# Editing a nanobody against ribosomal protein uS8

The target was bacterial uS8, an RNA-binding protein of the small ribosomal subunit. The site spanned a helix, neighbouring strands and nearby loops, mixing positively charged side chains with nonpolar patches.

Target sequence: MLDTISDMLTRIRNAQMAGHEEVEIPFSKLKLAIAKILEEKNFIESVEKDGEGTGKKVRIQLKYENISNNKRVPFIKGIRRVSREGQRIYAKKSEIKSVKNGYGFSVVSTSRGVMTGESARKNGLGGEVICEVW

Starting nanobody: QVQLQESGGGLVQAGGSLRLSCAASGSILRILGGGWYRQAPGKEREQVAGIDSDGNTTYADSVKGRFTISRDNDTVYLQMNSLKPEDTAVYYCAAFLGIDGDEHSWEEYWGQGTQVTVSS

The predicted pose of the binder on its target:
């Protein structure tokens, strides 16, 4: 797969389908940054960089919630990939939109790093909209 | 609003077969993967079978060899053979649907459930 962010999102989806407690993703600084935002927003239990050299990985502990007495479901309800290799999507600070009426968030790559759309707006920054999570 | 609809449930005698289907109503959505879950009265919901976008399947031990999950672009199926009274439950479908025409953008949906009753 040429789009490494799309590979990450697919791995998360498949792990959630199988009910796995964790997923391993080949390391990149961008993937780790995205996962750290997921952790900060409490959408995953935890994330760590694991391994050394070319074997480095992003190891994510997935989060599940009990909606009713006997209903265990993934905490991440959906992800929309916004930018991809064939089509990059950029937004000015005023163009960064709320995700799911505030129940989700966007991940934006800015000149000052990768952050949520809300954080980018607060800091007066635009950037490349990577994905939306809810 | 997209909604999953289960069908194919009902009453069957032990040893019989049923085929459950789960499809999105109101639009054509590409199913990237999904699963079937069941809940008998007084018991916790359990995953019965799952299938991902690559066609990899998983099964609960209690149904392995008797149930087969499959899918196409718009439906997830559960073929249930050699049914036993202990298979009696409400069966729920969950599916990961592609959004924006992109196989890497997805959202999870659940159906309302369909009753399966296996008489002895």
């Amino acid at each position: 797969m040429l789009d490494t962010i799309s590979d990450m999102l697919t791995r998360i989806r498949n792990a959630q389908m199988a009910g796995h407690e964790e997923v391993e993703i080949p390391f990149s600084k961008l993937k780790l940054a995205i996962a750290k935002i997921l952790e900060e927003k409490n959408f995953i239990e935890s994330v760590e960089k694991d391994g050394e050299g070319t074997g480095k990985k992003v190891r994510i502990q997935l989060k599940y919630e009990n909606i009713s007495n006997n209903k265990r479901v993934p905490f991440i309800k959906g992800i929309r990939r916004v930018s991809r290799e064939g089509q990059r999507i950029y937004a000015k600070k005023s163009e960064i939109k709320s995700v799911k009426n505030g129940y989700g968030f966007s991940v934006v790559s800015t000149s000052r790093g990768v952050m949520t759309g809300e954080s980018a707006r607060k800091n007066g920054l635009g950037g490349e909209v990577i994905c939306e999570v809810w | 609003q997209v909604q999953l609809q289960e069908s194919g449930g009902g009453l069957v005698q032990a040893g019989g077969s049923l085929r459950l289907s789960c499809a999105a109503s109101g639009s054509i959505l590409r199913i990237l993967g999904g699963g079937w879950y069941r809940q008998a009265p007084g018991k916790e919901r359990e995953q019965v079978a799952g299938i991902d976008s690559d066609g990899n399947t998983t099964y609960a031990d209690s149904v392995k060899g008797r149930f087969t999950i499959s899918r196409d672009n718009d439906t997830v199926y559960l073929q249930m053979n050699s049914l036993k009274p202990e298979d009696t439950a409400v069966y729920y479908c969950a599916a990961f649907l592609g959004i924006d025409g992109d196989e890497h953008s997805w959202e999870e949906y659940w159906g309302q459930g369909t009753q399966v009753t296996v008489s002895s």

The target's helix presented R13 and M17, and its strands presented K77 through R81 and W134. The nanobody reached them mostly through CDR3, its third binding loop. Numbering is sequential along each chain, and residues below belong to the binder unless marked as the target's.

All structures and effects on binding were computational predictions, not measurements. Each design was made from the best one so far, the incumbent, and compared with it.

## N56R+T58S+E103P+E108I

The modelled interface after N56R+T58S+E103P+E108I was plausibly more stable, and this design became the incumbent. In CDR3, I108 kept the glutamate's contact with target P74 and its backbone hydrogen bond to target K77, while P103 preserved a backbone bond to target R13. Neither CDR2 position, 56 or 58, made steady contact.

Elsewhere, W106 gained a hydrogen bond to target L9, while E44 left target N70 and E107 lost its salt bridge to target K100. Isoleucine may have suited the target's nonpolar proline ring, and P103 may have stiffened the loop, but no edit was tested alone.

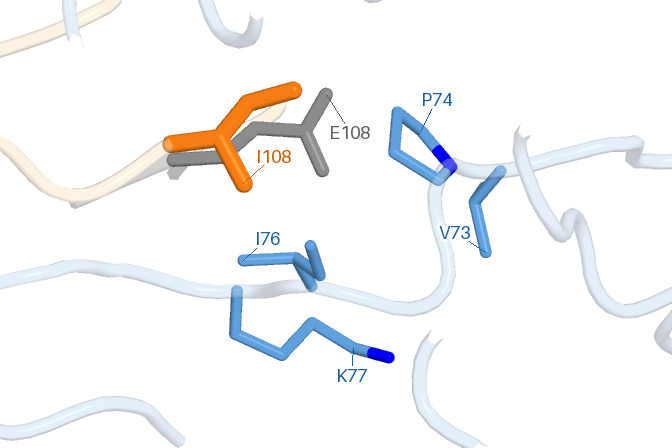
E108I, with the old side chain in gray, the new in orange, and target V73, P74, I76 and K77 in blue. These views use one predicted model apiece and draw its polar contacts as dashes; a bond that most other predictions lack is treated as absent in the text.

## S105T+W106Y

S105T+W106Y probably impaired predicted binding severely and was discarded. In the incumbent's CDR3, W106 nestled against target R13, I76, G78 and I79, and S105 hydrogen-bonded to the backbone of target R81. The variant could not be placed reliably. Tyrosine may have underfilled the tryptophan's niche, or threonine's extra methyl may have crowded the strand.

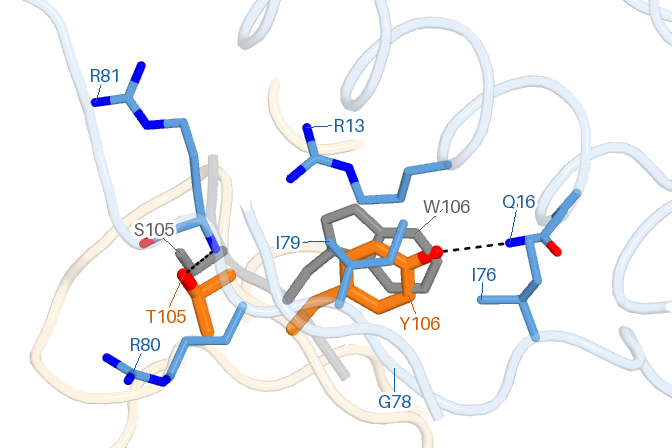
W106Y and S105T near target R13, I76, I79, R80 and R81.

## H104F

For binding to the target, H104F was predicted to be beneficial, and it was carried forward. This CDR3 histidine had touched target S6 and hydrogen-bonded to target T10. Phenylalanine gave up that bond, stayed against target S6 and added contact with target R81. Aromatic rings often pair well with arginine, which may have outweighed the lost bond.

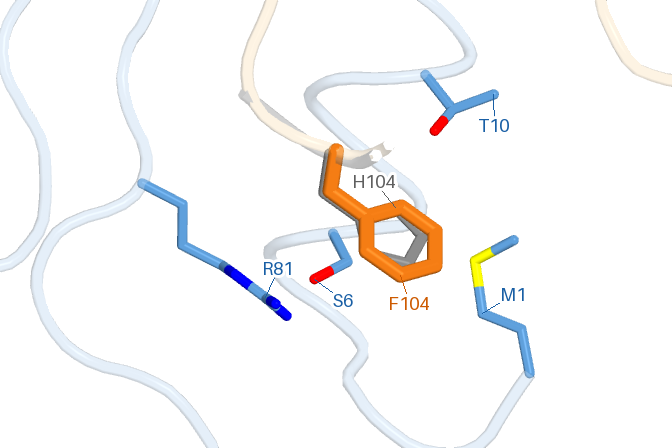
H104F near target M1, S6, T10 and R81.

## L32F+F96E+S105I

The modelled interface after L32F+F96E+S105I was plausibly far less stable, so the incumbent stood. L32 in CDR1 had leaned on target R13, and F96 in CDR3 had covered target R13, Q16 and M17. No dependable arrangement emerged for the variant. Likely liabilities were a charge beside the target's methionine and the loss of the S105 hydroxyl.

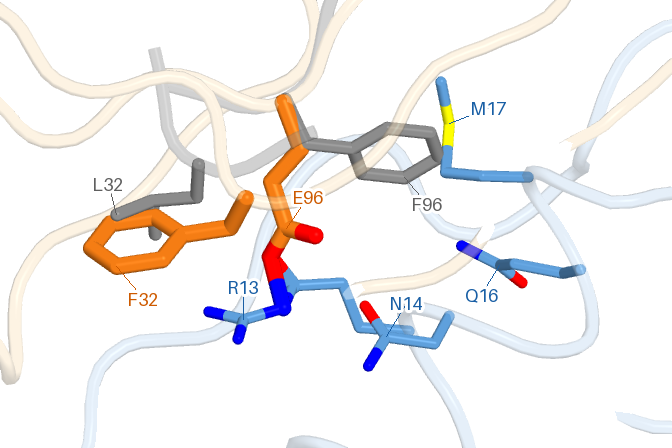
F96E and L32F near target R13, N14, Q16 and M17.

## G33T+G34R+F104D

G33T+G34R+F104D probably weakened computed binding greatly and was dropped. Both CDR1 glycines had grazed target M17, perhaps leaving little room for side chains, and aspartate removed the ring that lay against target R81. With the variant's placement uncertain, neither explanation could be checked.

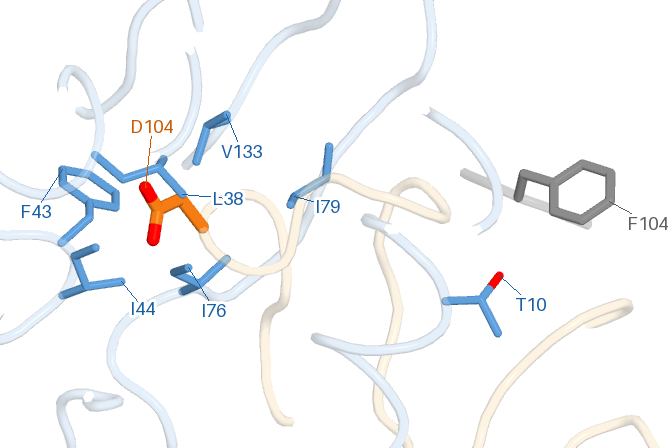
F104D, with the variant laid onto the earlier pose, and target T10, I76, I79 and V133.

## G34A+D52N+I99R+F104Y

For predicted binding, G34A+D52N+I99R+F104Y was very harmful, and none of it was kept. A34 and Y104 matched their predecessors' contacts, while N52 in CDR2 sat more loosely on target N14. In CDR3, R99 lost the isoleucine's hold on target R80 and W134, and the salt bridges from D100 and D102 to target R80 and R81 disappeared. The added positive charge may have pushed this stretch away from those arginines.

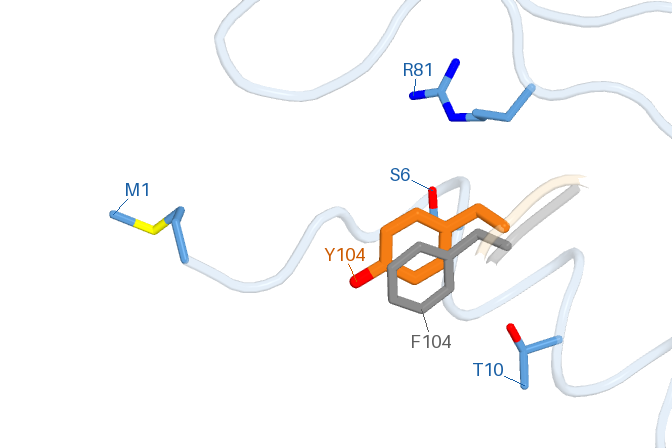
F104Y near target M1, S6, T10 and R81.

## S58Y+F96L+D100E+D102K

S58Y+F96L+D100E+D102K left a modelled interface that was plausibly much less stable, and the incumbent remained. The variant found no convincing position. D102K reversed a charge paired with target R81, D100E lengthened the partner of target R80, F96L took a ring off the helix, and S58Y added bulk near target A18. Any of these could have contributed.

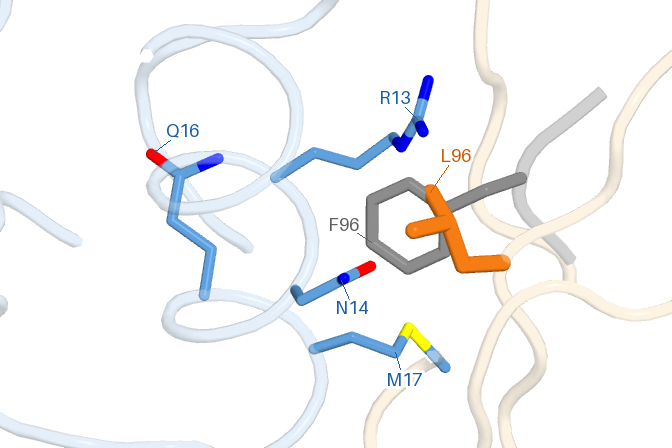
F96L near target R13, N14, Q16 and M17.

## L32V+F96I+I108N

L32V+F96I+I108N probably impaired predicted binding and was set aside. The shorter V32 scarcely reached target R13, and I96 kept target R13 and M17 but lost Q16. N108 traded contact with target P74 for contact with target K77 and a hydrogen bond to the backbone of target I76. These and other new contacts apparently failed to offset the reduced nonpolar coverage.

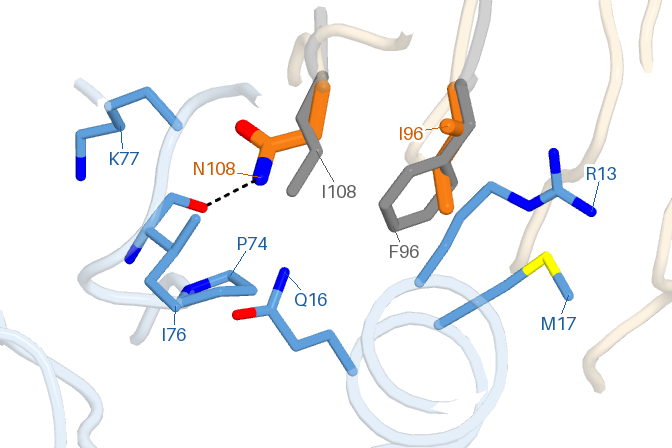
I108N and F96I near target R13, Q16, M17, P74 and K77.

## I28N+I31V+F96Y

For binding, I28N+I31V+F96Y was computed to be beneficial, giving a new incumbent. Y96 kept a ring against target R13 and M17 and added a hydrogen bond to target Q16. The CDR1 positions made no steady contact before or after. The tyrosine hydroxyl was therefore the most visible explanation, although its effect was not isolated.

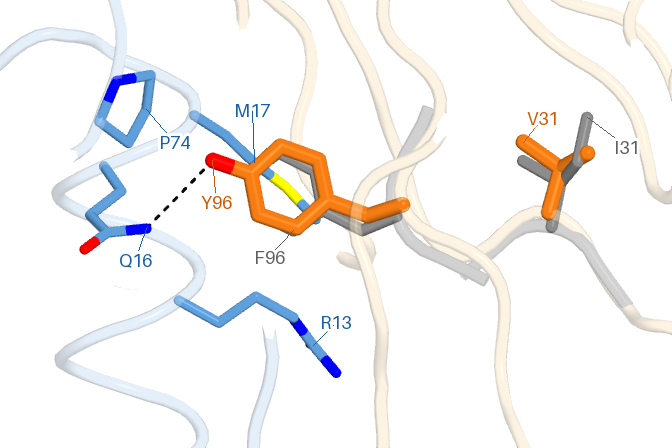
F96Y and I31V with target R13, Q16, M17 and P74.

## S58Y+S105L+W106E+I108E

After S58Y+S105L+W106E+I108E, the predicted interface was plausibly far less stable, and the edits were rejected. The nanobody docked differently: E106 lay on target T4, E108 formed a salt bridge with target R13, L105 brushed target E85, and Y58 spread over the helix around target A18. Positions 105, 106 and 108 had all left the target's strand, perhaps because glutamate could not replace tryptophan's broad nonpolar surface.

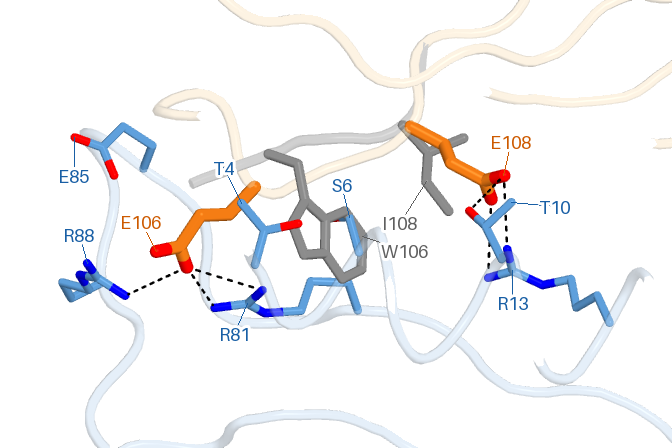
W106E and I108E, with the old binder laid onto the new pose, and target T4, R13 and E85.

## L32F+S105W

L32F+S105W probably reduced modelled binding sharply and was not retained. F32 lost the leucine's contact with target R13 and only skimmed target M17. W105 still rested on target R80 but lacked the serine's hydrogen bond to target R81, which bonded to the F104 backbone instead. I99 also slipped off target W134, suggesting that the extra bulk disturbed the loop.

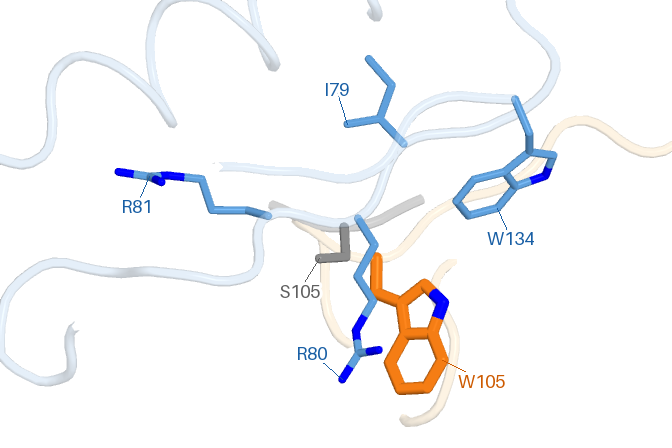
S105W near target I79, R80, R81 and W134.

## L29I+G98E

For predicted binding, L29I+G98E was beneficial, and both edits joined the incumbent. Neither position 29 in CDR1 nor 98 in CDR3 touched the target consistently, before or after. The contacts did not explain the gain, though added negative charge might have complemented this basic site from a distance.

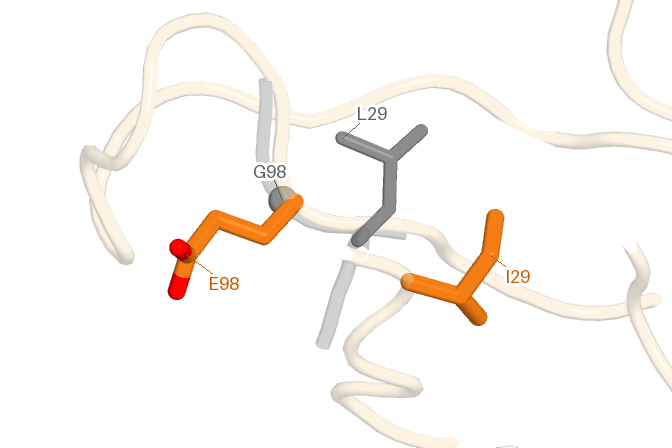
L29I and G98E, with no target residue close enough to draw.

## D100R+S105I

The computed interface after D100R+S105I was plausibly much less stable, leaving the incumbent in place. D100 had formed a salt bridge with target R80, whereas R100 found no steady partner, consistent with charge repulsion. I105, like W105, touched target R80 without the serine's hydrogen bond. F104 gained contacts, but I99 came away from target R80 and W134.

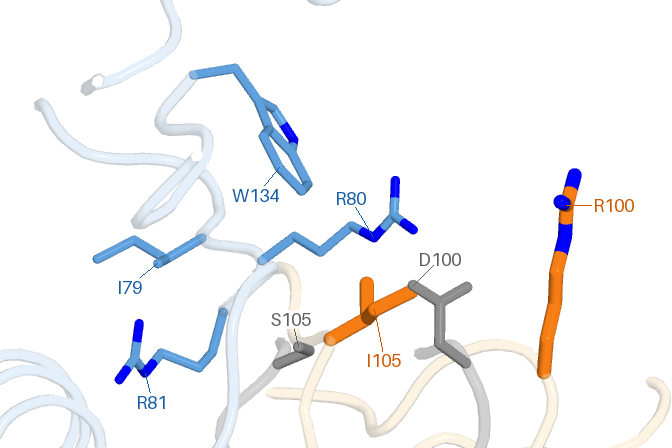
S105I and D100R with target I79, R80, R81 and W134.

## S53A+Y96R+D102N+I108L

S53A+Y96R+D102N+I108L probably damaged predicted binding badly and was discarded. No trustworthy complex emerged. The edits removed the CDR2 hydroxyl bonded to target R13, placed a positive charge near that arginine, and neutralized the partner of target R81. These seemed likelier causes than the conservative I108L, but the effects could not be separated.

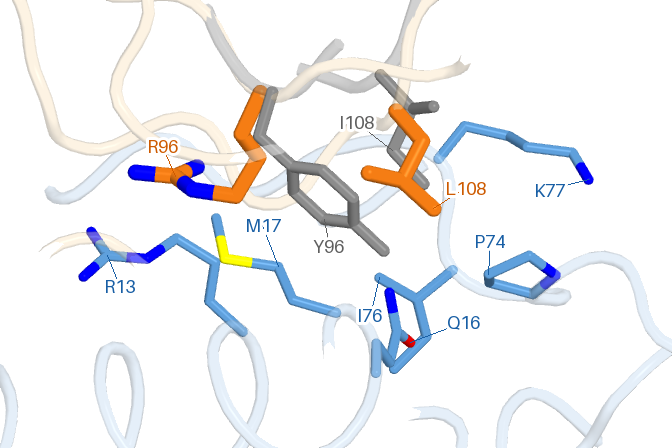
I108L and Y96R, with the variant laid onto the earlier pose, and target R13, Q16, M17, P74 and K77.

## G33L+D100F+P103Q+E107K

For binding, G33L+D100F+P103Q+E107K was predicted to be very harmful, so the incumbent stayed. There, E107 in CDR3 hydrogen-bonded to target W134 and had regained its salt bridge to target K100. The variant's position was unresolved. Lysine facing lysine and the loss of the D100 charge may have hurt, as may bulk at 33 or added flexibility at 103.

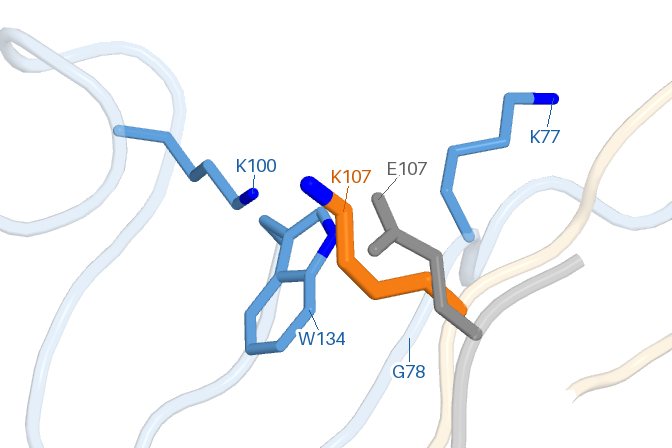
E107K, with the variant laid onto the earlier pose, and target K77, G78, K100 and W134.

## L32A+I99F+S105G+E107R

With L32A+I99F+S105G+E107R, the modelled interface was plausibly far less stable, and the design was dropped. It could not be docked with confidence. E107R reversed the charge facing target K100, L32A and S105G stripped groups that met the target's helix and strand, and I99F added bulk beside target W134. Both repulsion and poorer fit were possible causes.

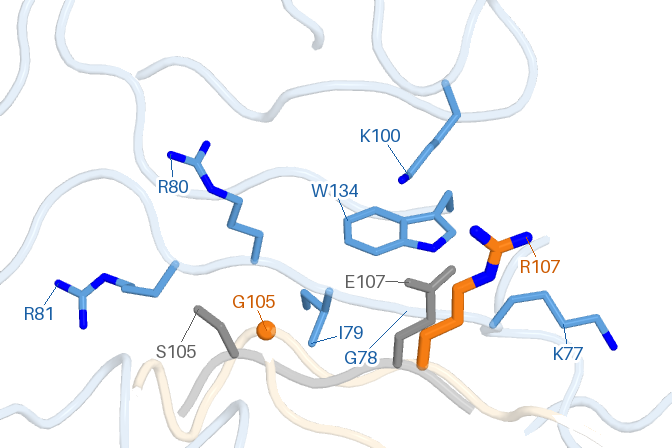
E107R and S105G near target R80, R81, K100 and W134.

## The resulting design

The best design carried I28N+L29I+I31V+N56R+T58S+F96Y+G98E+E103P+H104F+E108I. Its interface was confidently modelled, and its predicted binding was far better than that of the starting nanobody.

Final sequence: QVQLQESGGGLVQAGGSLRLSCAASGSNIRVLGGGWYRQAPGKEREQVAGIDSDGRTSYADSVKGRFTISRDNDTVYLQMNSLKPEDTAVYYCAAYLEIDGDPFSWEIYWGQGTQVTVSS

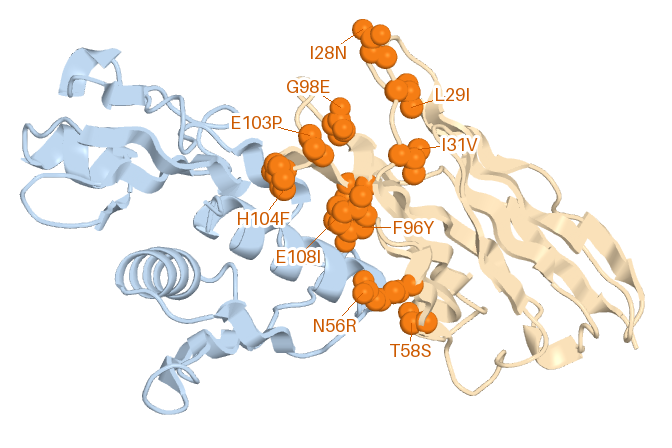
The final complex, with the target pale blue, the binder pale orange and the changed side chains as orange spheres.

## What uS8 wanted from a binder

The predictions favored a CDR3 lying along the target's strand, with backbone hydrogen bonds from positions 106 and 108 to target I79 and K77. The preferred side chains were tryptophan at 106, between helix and strand, a small hydroxyl-bearing serine at 105, and nonpolar isoleucine at 99 and 108. They also favored rings beside the target's arginines: F104 against target R81, the only edit tested alone, and Y96 against target R13, where L32 added cover.

Acidic side chains at 100, 102 and 107 matched target R80, R81 and K100. The predictions disfavored designs with positive charge at 96, 99, 100, 102 or 107, with side chains added at G33 or G34, or with L32, S105 or W106 replaced. Those edits always came in combinations, so each is a risk to avoid rather than an established cause.